Interviewer: This site on a cytidyltransferase-like domain-containing protein poses a problem of mixed chemistry: how does an antibody cover greasy side chains while satisfying the polar and charged groups among them?

The target sequence is: MMNPLERLNALPEEITRTFHSDFLFLIGPDNIQHFPVRHWTHEQKLQELTKRFDHSLMVTTWQEHEVIYSPELPVFALIPKNINKK

The starting antibody Fv is: VH: EVQLVESGGALVQPGRSLRLSCAASGFTFDDYDMHWVRQAPGKGLEWVSGISPDGIYIGYADSVKGRFTISRDNAKNSLYLQVNSLRAEDTALYYCVKEDLLYDDDGNGTYVLAYWGQGTLVTVSS VL: DIVMTQFPLSLPVTPGEPASISCRSSQSVTGFNIFTFLDWYLQKPGQSPQLLIYLGSNRASGVPDRFSGSGSGTDFTLKISRVEAEDVGVYYCMQNFNGYTFGQGTRLEIK

The two are predicted to dock like this:
Amino acid sequence: MMNPLERLNALPEEITRTFHSDFLFLIGPDNIQHFPVRHWTHEQKLQELTKRFDHSLMVTTWQEHEVIYSPELPVFALIPKNINKK
Amino acid sequence: EVQLVESGGALVQPGRSLRLSCAASGFTFDDYDMHWVRQAPGKGLEWVSGISPDGIYIGYADSVKGRFTISRDNAKNSLYLQVNSLRAEDTALYYCVKEDLLYDDDGNGTYVLAYWGQGTLVTVSS
Amino acid sequence: DIVMTQFPLSLPVTPGEPASISCRSSQSVTGFNIFTFLDWYLQKPGQSPQLLIYLGSNRASGVPDRFSGSGSGTDFTLKISRVEAEDVGVYYCMQNFNGYTFGQGTRLEIK
Repeated sequence: MMNPLERLNALPEEITRTFHSDFLFLIGPDNIQHFPVRHWTHEQKLQELTKRFDHSLMVTTWQEHEVIYSPELPVFALIPKNINKK
Repeated sequence: EVQLVESGGALVQPGRSLRLSCAASGFTFDDYDMHWVRQAPGKGLEWVSGISPDGIYIGYADSVKGRFTISRDNAKNSLYLQVNSLRAEDTALYYCVKEDLLYDDDGNGTYVLAYWGQGTLVTVSS
Repeated sequence: DIVMTQFPLSLPVTPGEPASISCRSSQSVTGFNIFTFLDWYLQKPGQSPQLLIYLGSNRASGVPDRFSGSGSGTDFTLKISRVEAEDVGVYYCMQNFNGYTFGQGTRLEIK
């Protein structure tokens, strides 16, 4: 059973510092991808994830970032919270 | 062909104001973030300000916050920078810059400063 | 704010020889397997800057394959395998993780 919070807690700070609201992150067991979503609405992000995963999705939170996953999939998504941008 | 033509640069005294303009053509202006980047004579590049397509998201470098105002007029395909309370350190060539979205072979994307005008020179001297 | 520092500031090169330009960020702009939010720009004499490399290692359209970018974390390198006369100019690294911050530039010259 996949636990996205345990996997996120195991990541080095060098990686988790790159979580920025201009991007949506897909976190696999051995890779991470990022997609530019600057100015996307939350609904647009959810619609894209629903299309990509093609599974029932669960939502949780990690350090105030939204995490979207399925227990049946090895890949999960992280939607960074809006960090104060300059 | 993307074209960006800046204007409004001048020689002015400290404390004065200018309005810089950029006329854009060759792309759908209201689809892209636009930026101002400046370069002091003989020096490097400094990002100054950026604005989203609809004008809602705006950013400034700390060195210009409170003094500079970016705006755009999508009906006129024009970008503006109101530069107030000018200081000697604001002396620079000011570039209008179009942002673009690029992807690598694996589908990861990034935002890049893809197209630059020729710049308009602001000189602040007593 | 993320500070970008370039080395060297001036780089005289004999035509046909390789060149290497270093860039260091004050904070990591990449994870171990996350893409690098670092670009390279060239400003040729009398011209506006042009994009060379994006996401650390990808060449922009029209950029010759003698240009390559590498590095991760805080240390990044632009290499030119064989310098040609048209490569003269100032090279800037830029982070685009949080805003845009340029390095101070490396002037490449033919000696």

Designer: It has to match both shape and polarity. Every structure and outcome here is computed rather than measured. Numbering runs sequentially along each chain, and each variant is compared with the reference, the best design so far.

Interviewer: Take isoleucine in place of VH Tyr111, with threonine, tyrosine and serine in place of VL Val29, Ile34 and Phe35. Tyr111 lies against target Phe23, Pro36 and Arg38, Ile34 meets target Ile32, Phe35 meets target His34, and Val29 has no steady partner. Is this a worse binder?

Designer: Yes, it is predicted to bind worse. No reliable pose emerges. Losing two contacting rings may be costly, and the starting design stays the reference.

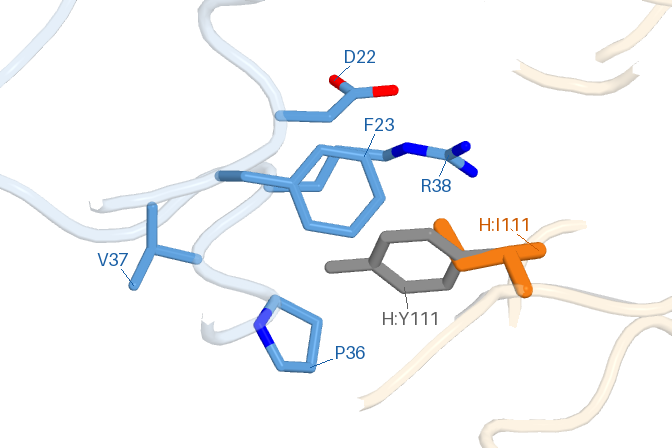
Isoleucine in place of VH Tyr111, overlaid on the reference pose near target Phe23, Pro36 and Arg38, with the old side chain gray, the new orange and the target blue. In every panel, a dashed line is a polar contact in that particular model; the text counts only contacts that most of the models share.

Interviewer: VH Thr110 grazes target Phe23, and VL Gly31 grazes target Glu14 and Ile15. With glycine and histidine in their respective places, and leucine in place of VL Ile34, how well does it bind?

Designer: Probably less well. The pose is uncertain, and the modest original contacts don't explain the drop.

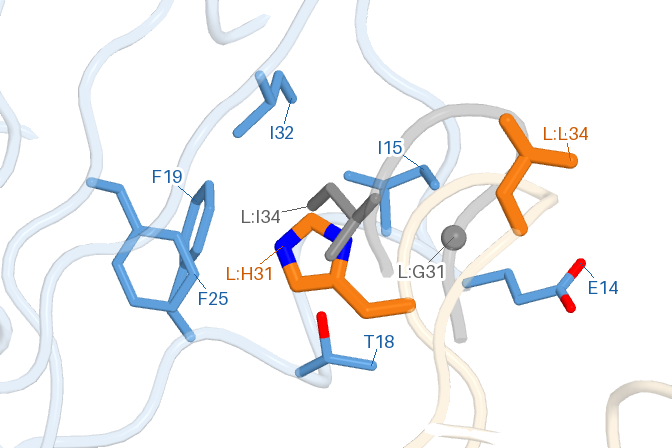
Histidine and leucine in place of VL Gly31 and Ile34, near target Ile15 and Ile32.

Interviewer: Should I prioritize arginine in place of VH Tyr111, with tyrosine in place of VL Phe32, which rests on target Pro12 and Ile15?

Designer: No, predicted binding falls, with no dependable pose. Both replacements bring polar groups to largely nonpolar contacts, which may be unfavorable.

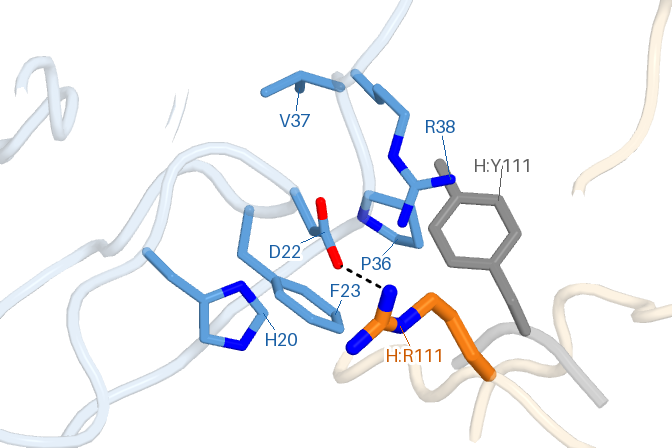
Arginine in place of VH Tyr111, near target Phe23, Pro36 and Arg38.

Interviewer: Is binding worse with histidine in place of VL Gly31 and aspartate in place of VL Asn98, which brushes target His20?

Designer: No, it is predicted to be about the same. His31 only grazes target Ile15, Asp98 still brushes His20, and VL Phe97 loses its backbone hydrogen bond to His20. The new side chains seem to find little to hold.

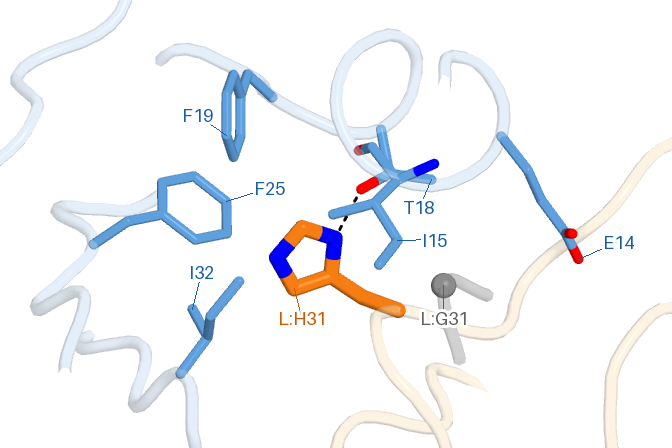
Histidine in place of VL Gly31, near target Glu14 and Ile15.

Interviewer: How does histidine in place of VL Gly31 fare with serine in place of VL Thr30, which lightly touches target Glu14 and Thr18?

Designer: It probably binds about as well as before. His31 settles against target Glu14 and Ile15 while Ser30 loses contact, perhaps an even trade. The reference is unchanged.

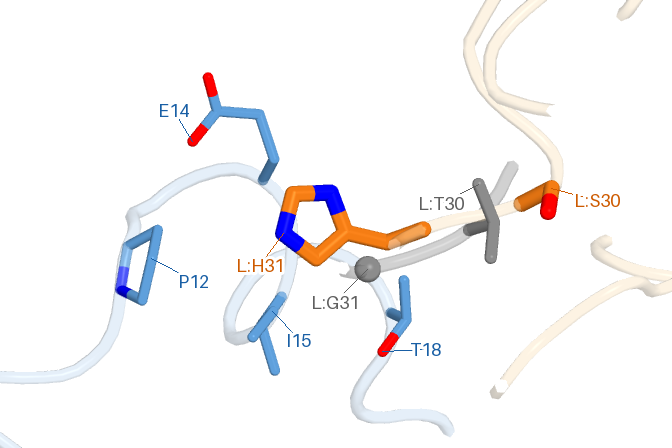
Histidine and serine in place of VL Gly31 and Thr30, near target Glu14, Ile15 and Thr18.

Interviewer: VH Glu99 forms a salt bridge with target Arg38, VH Gly109 hydrogen-bonds through its backbone to target His34, and VL Phe37 contacts target Phe23 and His34. Should I prioritize aspartate and tyrosine in place of Glu99 and Gly109, with histidine and threonine in place of VL Phe32 and Phe37?

Designer: No, expected binding falls, and the pose is unresolved. A shorter acid might struggle to reach Arg38, though any of these replacements could be responsible.

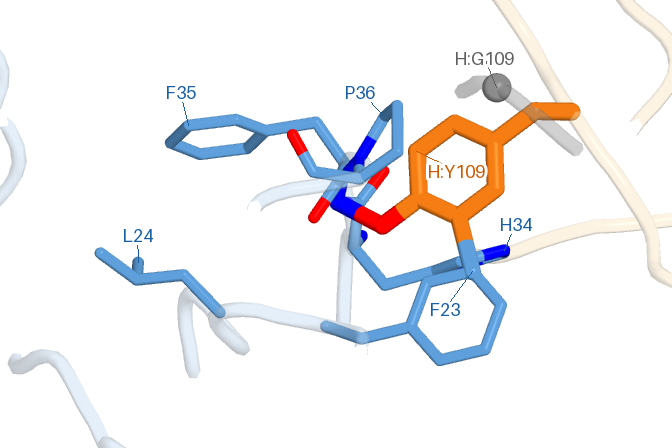
Tyrosine in place of VH Gly109, near target Phe23, His34 and Pro36.

Interviewer: Consider histidine in place of VH Tyr57, which lies against target His39, with histidine, tyrosine and aspartate in place of VL Gly31, Phe37 and Asn98. Is that worse?

Designer: No, it is predicted to bind better and becomes the reference. VH His57 keeps the His39 contact. VL His31 now hydrogen-bonds to the backbone of target Thr18 and His20 and nestles against Phe19 and Phe25, which VL Phe32 also reaches. VL Tyr37 keeps the ring contacts, adds target His20 and hydrogen-bonds to His34, while VL Asp98 brushes target Asn84 and Lys86. His31 and Asp98 together were neutral, so Tyr37 or His57 probably helps this arrangement form.

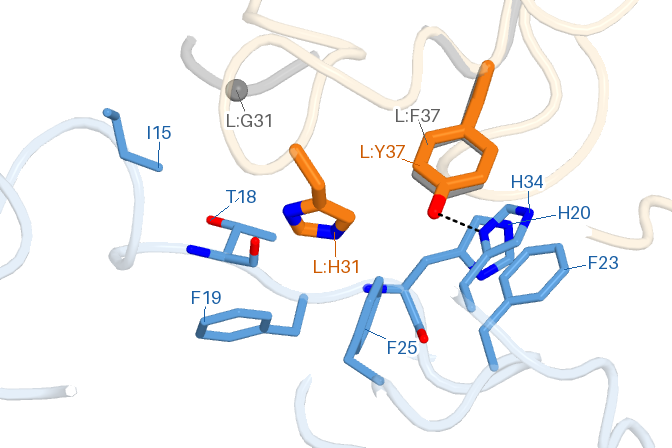
Histidine and tyrosine in place of VL Gly31 and Phe37, with the old binder overlaid on the new pose, near target Phe19, His20 and His34.

Interviewer: VH Leu101 rests on target Pro36, VH Asn108 hydrogen-bonds to the backbone of target His34, and VL Phe97 contacts target Thr18 and His20. How is binding with isoleucine, leucine and asparagine in their respective places?

Designer: Probably far weaker, and no trustworthy pose appears. Leucine cannot supply asparagine's side-chain hydrogen bond, which is one plausible cost.

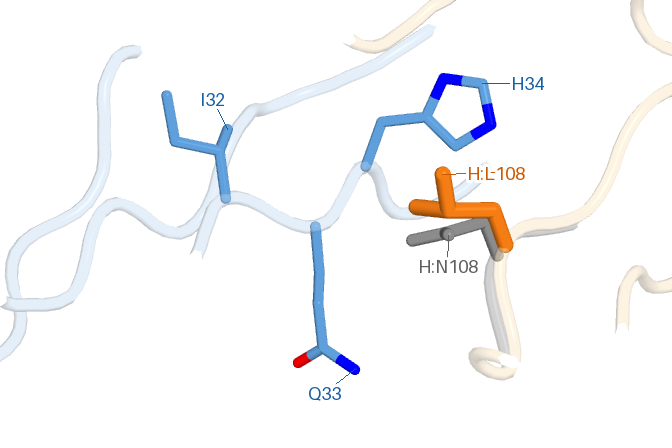
Leucine in place of VH Asn108, overlaid on the reference pose near target Gln33 and His34.

Interviewer: Should I prioritize glutamine in place of VH Leu101, with asparagine back in place of VL Asp98, beside target Asn84 and Lys86?

Designer: No, predicted binding falls. Gln101 still meets Pro36 and Asn98 grazes target Lys85 and Lys86. VH gains contacts elsewhere, but VL His31 loses both hydrogen bonds to the target backbone. That loss may matter, as may removing a negative charge near lysines.

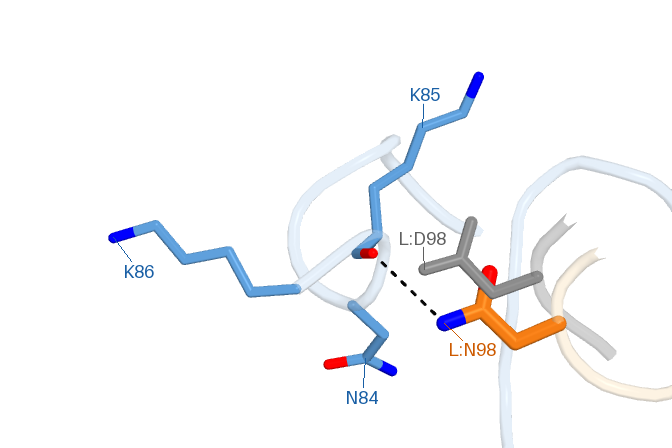
Asparagine in place of VL Asp98, near target Asn84, Lys85 and Lys86.

Interviewer: VL Phe32 now covers target Ile15, Phe19, Phe25 and Ile32, and the backbone of VL Asn96 bonds to target His20. Is binding worse with isoleucine and arginine in their respective places, plus asparagine and phenylalanine in place of VH His57 and Tyr111?

Designer: Yes, far worse by prediction, without a credible pose. Phenylalanine lacks the hydroxyl that Tyr111 can offer the target backbone, and isoleucine may cover less of the greasy patch. Neither effect is isolated.

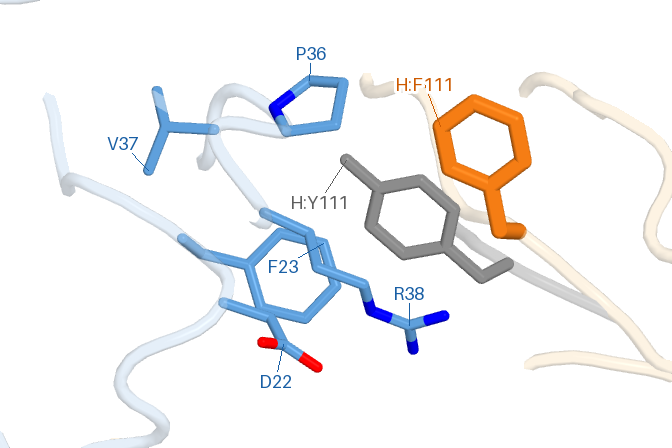
Phenylalanine in place of VH Tyr111, overlaid on the reference pose near target Phe23, Val37 and Arg38.

Interviewer: VH Pro53 only skims target His39. What about histidine, leucine and glutamine in place of VH Pro53, Gly109 and Tyr111, with serine in place of VL Tyr37?

Designer: It probably binds far less well, and its position is undetermined. Both tyrosines contact target Phe23, so removing them may leave that ring poorly covered.

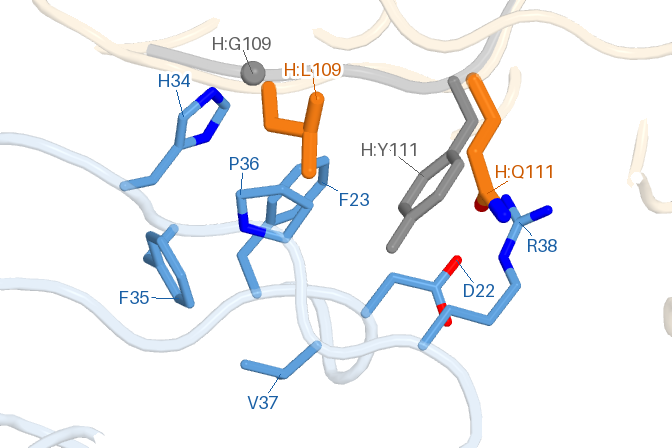
Glutamine and leucine in place of VH Tyr111 and Gly109, overlaid on the reference pose near target Phe23, His34 and Pro36.

Interviewer: VH Tyr103 grazes target Pro36, VL Phe35 spans target Phe25, Ile32, Gln33 and His34, and VL Leu55 grazes His34. Should I prioritize tryptophan, tyrosine and serine in their respective places?

Designer: No, predicted binding falls sharply, with no settled pose. Phe35 is the most engaged, and its surroundings may not welcome a polar group.

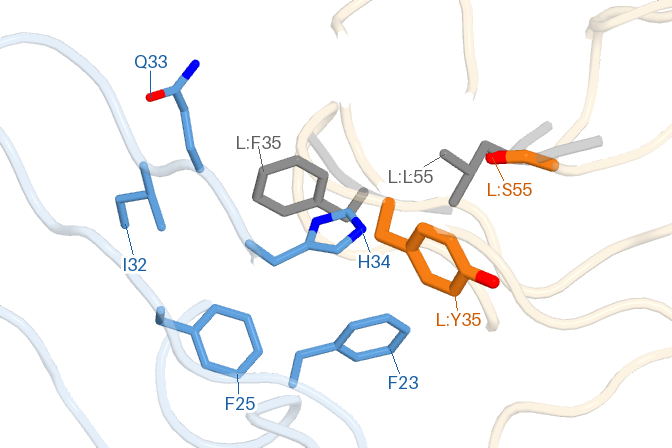
Tyrosine and serine in place of VL Phe35 and Leu55, near target Phe25, Ile32 and His34.

Interviewer: Is it worse with serine in place of both VL Thr36, which has no steady target contact, and VL Asn96, with its backbone bond to target His20?

Designer: No, it is predicted to bind better, and this becomes the reference. Ser36 makes no steady contact and Ser96 keeps the bond. VH Thr110 gains packing on target Phe23, while VL His31 loses packing on His20. The contacts don't clearly explain the gain.

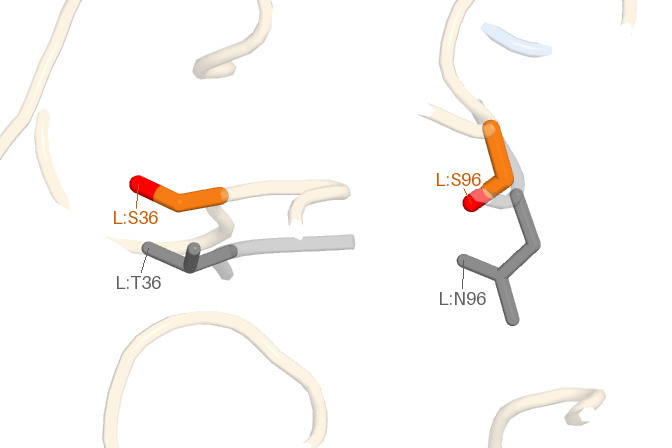
Serine in place of VL Asn96 and Thr36, with no target residue close enough to be drawn.

Interviewer: How well does it bind with valine in place of VH Leu101 and glutamate in place of VH Tyr111, both neighbors of target Pro36?

Designer: Probably far less well. There is no reliable pose, but both side chains shrink, and a charge likely substitutes poorly for a ring against Phe23 and Pro36.

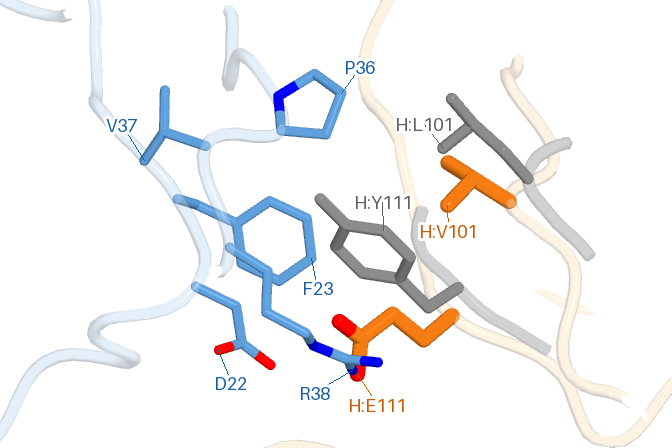
Glutamate and valine in place of VH Tyr111 and Leu101, overlaid on the reference pose near target Phe23, Pro36 and Arg38.

Interviewer: VH Asp100 has no steady target partner, and VL Asn33 hydrogen-bonds to target Glu14. Should I prioritize proline and glycine in their respective places, with isoleucine in place of VH Leu101?

Designer: Yes, predicted binding rises greatly, making this the reference. Ile101 keeps the Pro36 contact, while Pro100 and Gly33 have no steady target contacts. VH Pro53 takes over packing on target His39 from VH Ser52 and His57. Proline may stiffen CDR-H3 and glycine may relax CDR-L1, but the contacts leave the cause open.

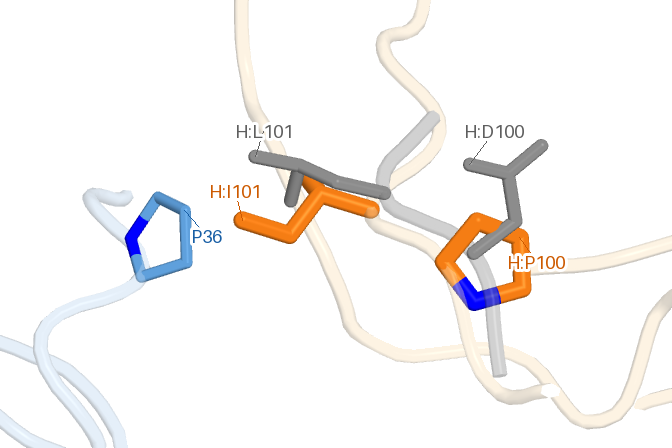
Isoleucine and proline in place of VH Leu101 and Asp100, near target Pro36.

Interviewer: Is binding worse with methionine in place of VH Tyr103, at the edge of target Pro36, and glutamine in place of VL Phe35, over target Phe25 and Ile32?

Designer: Yes, the prediction is far worse, with no convincing pose. As with serine and tyrosine at VL 35, added polarity may be the trouble, though each came with other replacements.

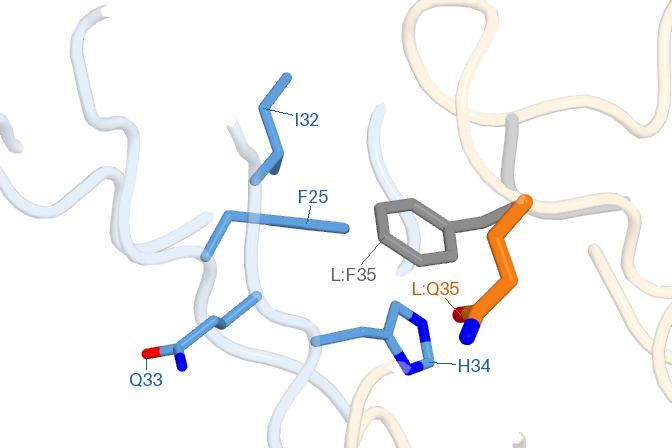
Glutamine in place of VL Phe35, overlaid on the reference pose near target Phe25, Ile32 and His34.

Interviewer: VH Gly109 pairs backbone to backbone with target His34, and VL His31 bonds to the backbone of target His20. How is binding with proline and leucine in their respective places?

Designer: Probably far weaker. Pro109 adds packing on target Phe23, His34, Phe35 and Pro36 but, lacking an amide hydrogen, loses the backbone pairing. Leu31 still meets target Phe19 and Phe25 without the hydrogen bond, and VH Asn108 loses its bond to His34. Extra packing apparently cannot repay those losses.

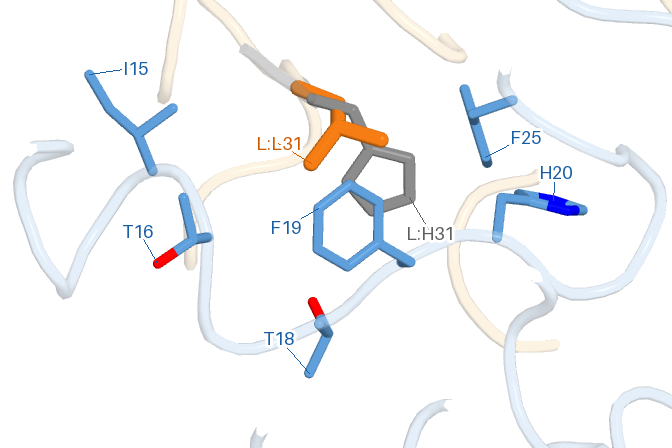
Leucine in place of VL His31, near target Phe19, His20 and Phe25.

Interviewer: VH Ile101 rests on target Pro36, VL Tyr37 contacts target His20, Phe23 and His34, and VL Gly99 skims target Lys86. Should I prioritize methionine, aspartate and leucine in their respective places?

Designer: No, expected binding falls steeply, and the pose is uncertain. Aspartate, like threonine and serine earlier at VL 37, probably cannot provide a ring's coverage, although none appears alone.

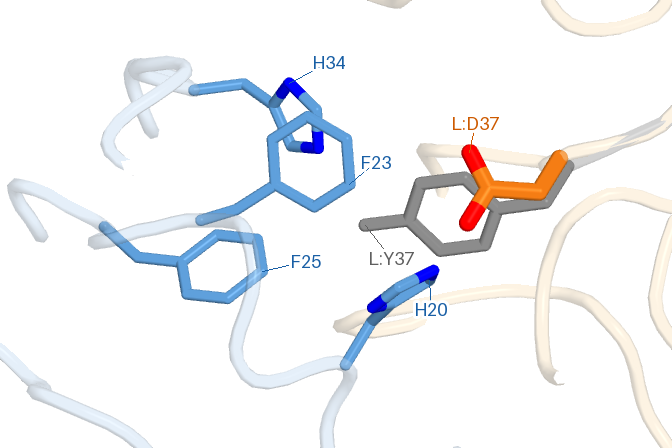
Aspartate in place of VL Tyr37, overlaid on the reference pose near target His20, Phe23 and His34.

Interviewer: Which design comes out best?

Designer: The one carrying VH His57, Pro100 and Ile101 with VL His31, Gly33, Ser36, Tyr37, Ser96 and Asp98. It is predicted to bind far better than the start, with a confidently modelled interface.

Its sequence is: VH: EVQLVESGGALVQPGRSLRLSCAASGFTFDDYDMHWVRQAPGKGLEWVSGISPDGIHIGYADSVKGRFTISRDNAKNSLYLQVNSLRAEDTALYYCVKEPILYDDDGNGTYVLAYWGQGTLVTVSS VL: DIVMTQFPLSLPVTPGEPASISCRSSQSVTHFGIFSYLDWYLQKPGQSPQLLIYLGSNRASGVPDRFSGSGSGTDFTLKISRVEAEDVGVYYCMQSFDGYTFGQGTRLEIK

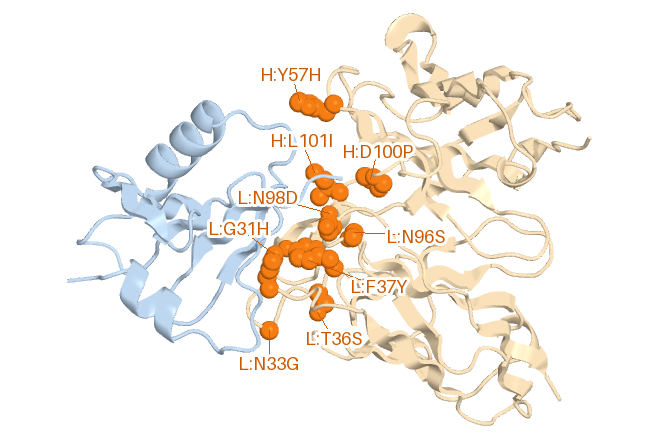
The whole final complex, with the target pale blue, the binder pale orange and side chains that differ from the start as orange spheres.

Interviewer: So what does this target want from a binder?

Designer: The predictions favor aromatic cover with well-placed hydrogen bonds. VL Phe32 and Phe35 cover the greasy patch around target Phe25 and Ile32, while tyrosines at VH 111 and VL 37 meet target Phe23 and add polar bonds. Histidine at VL 31 suits the target's His20 backbone in this combination, and VH Asn108 and Gly109 hold target His34. Acids at VH 33 and 99 pair with target Arg38, and a branched nonpolar residue at VH 101, best seen as isoleucine beside Pro100, meets target Pro36.

They disfavor shrinking or charging those aromatic positions, adding polarity at VL 32 or 35, and trading hydrogen bonds for bulk. Since the replacements all come in groups, the evidence is firmer for combinations than for any single residue.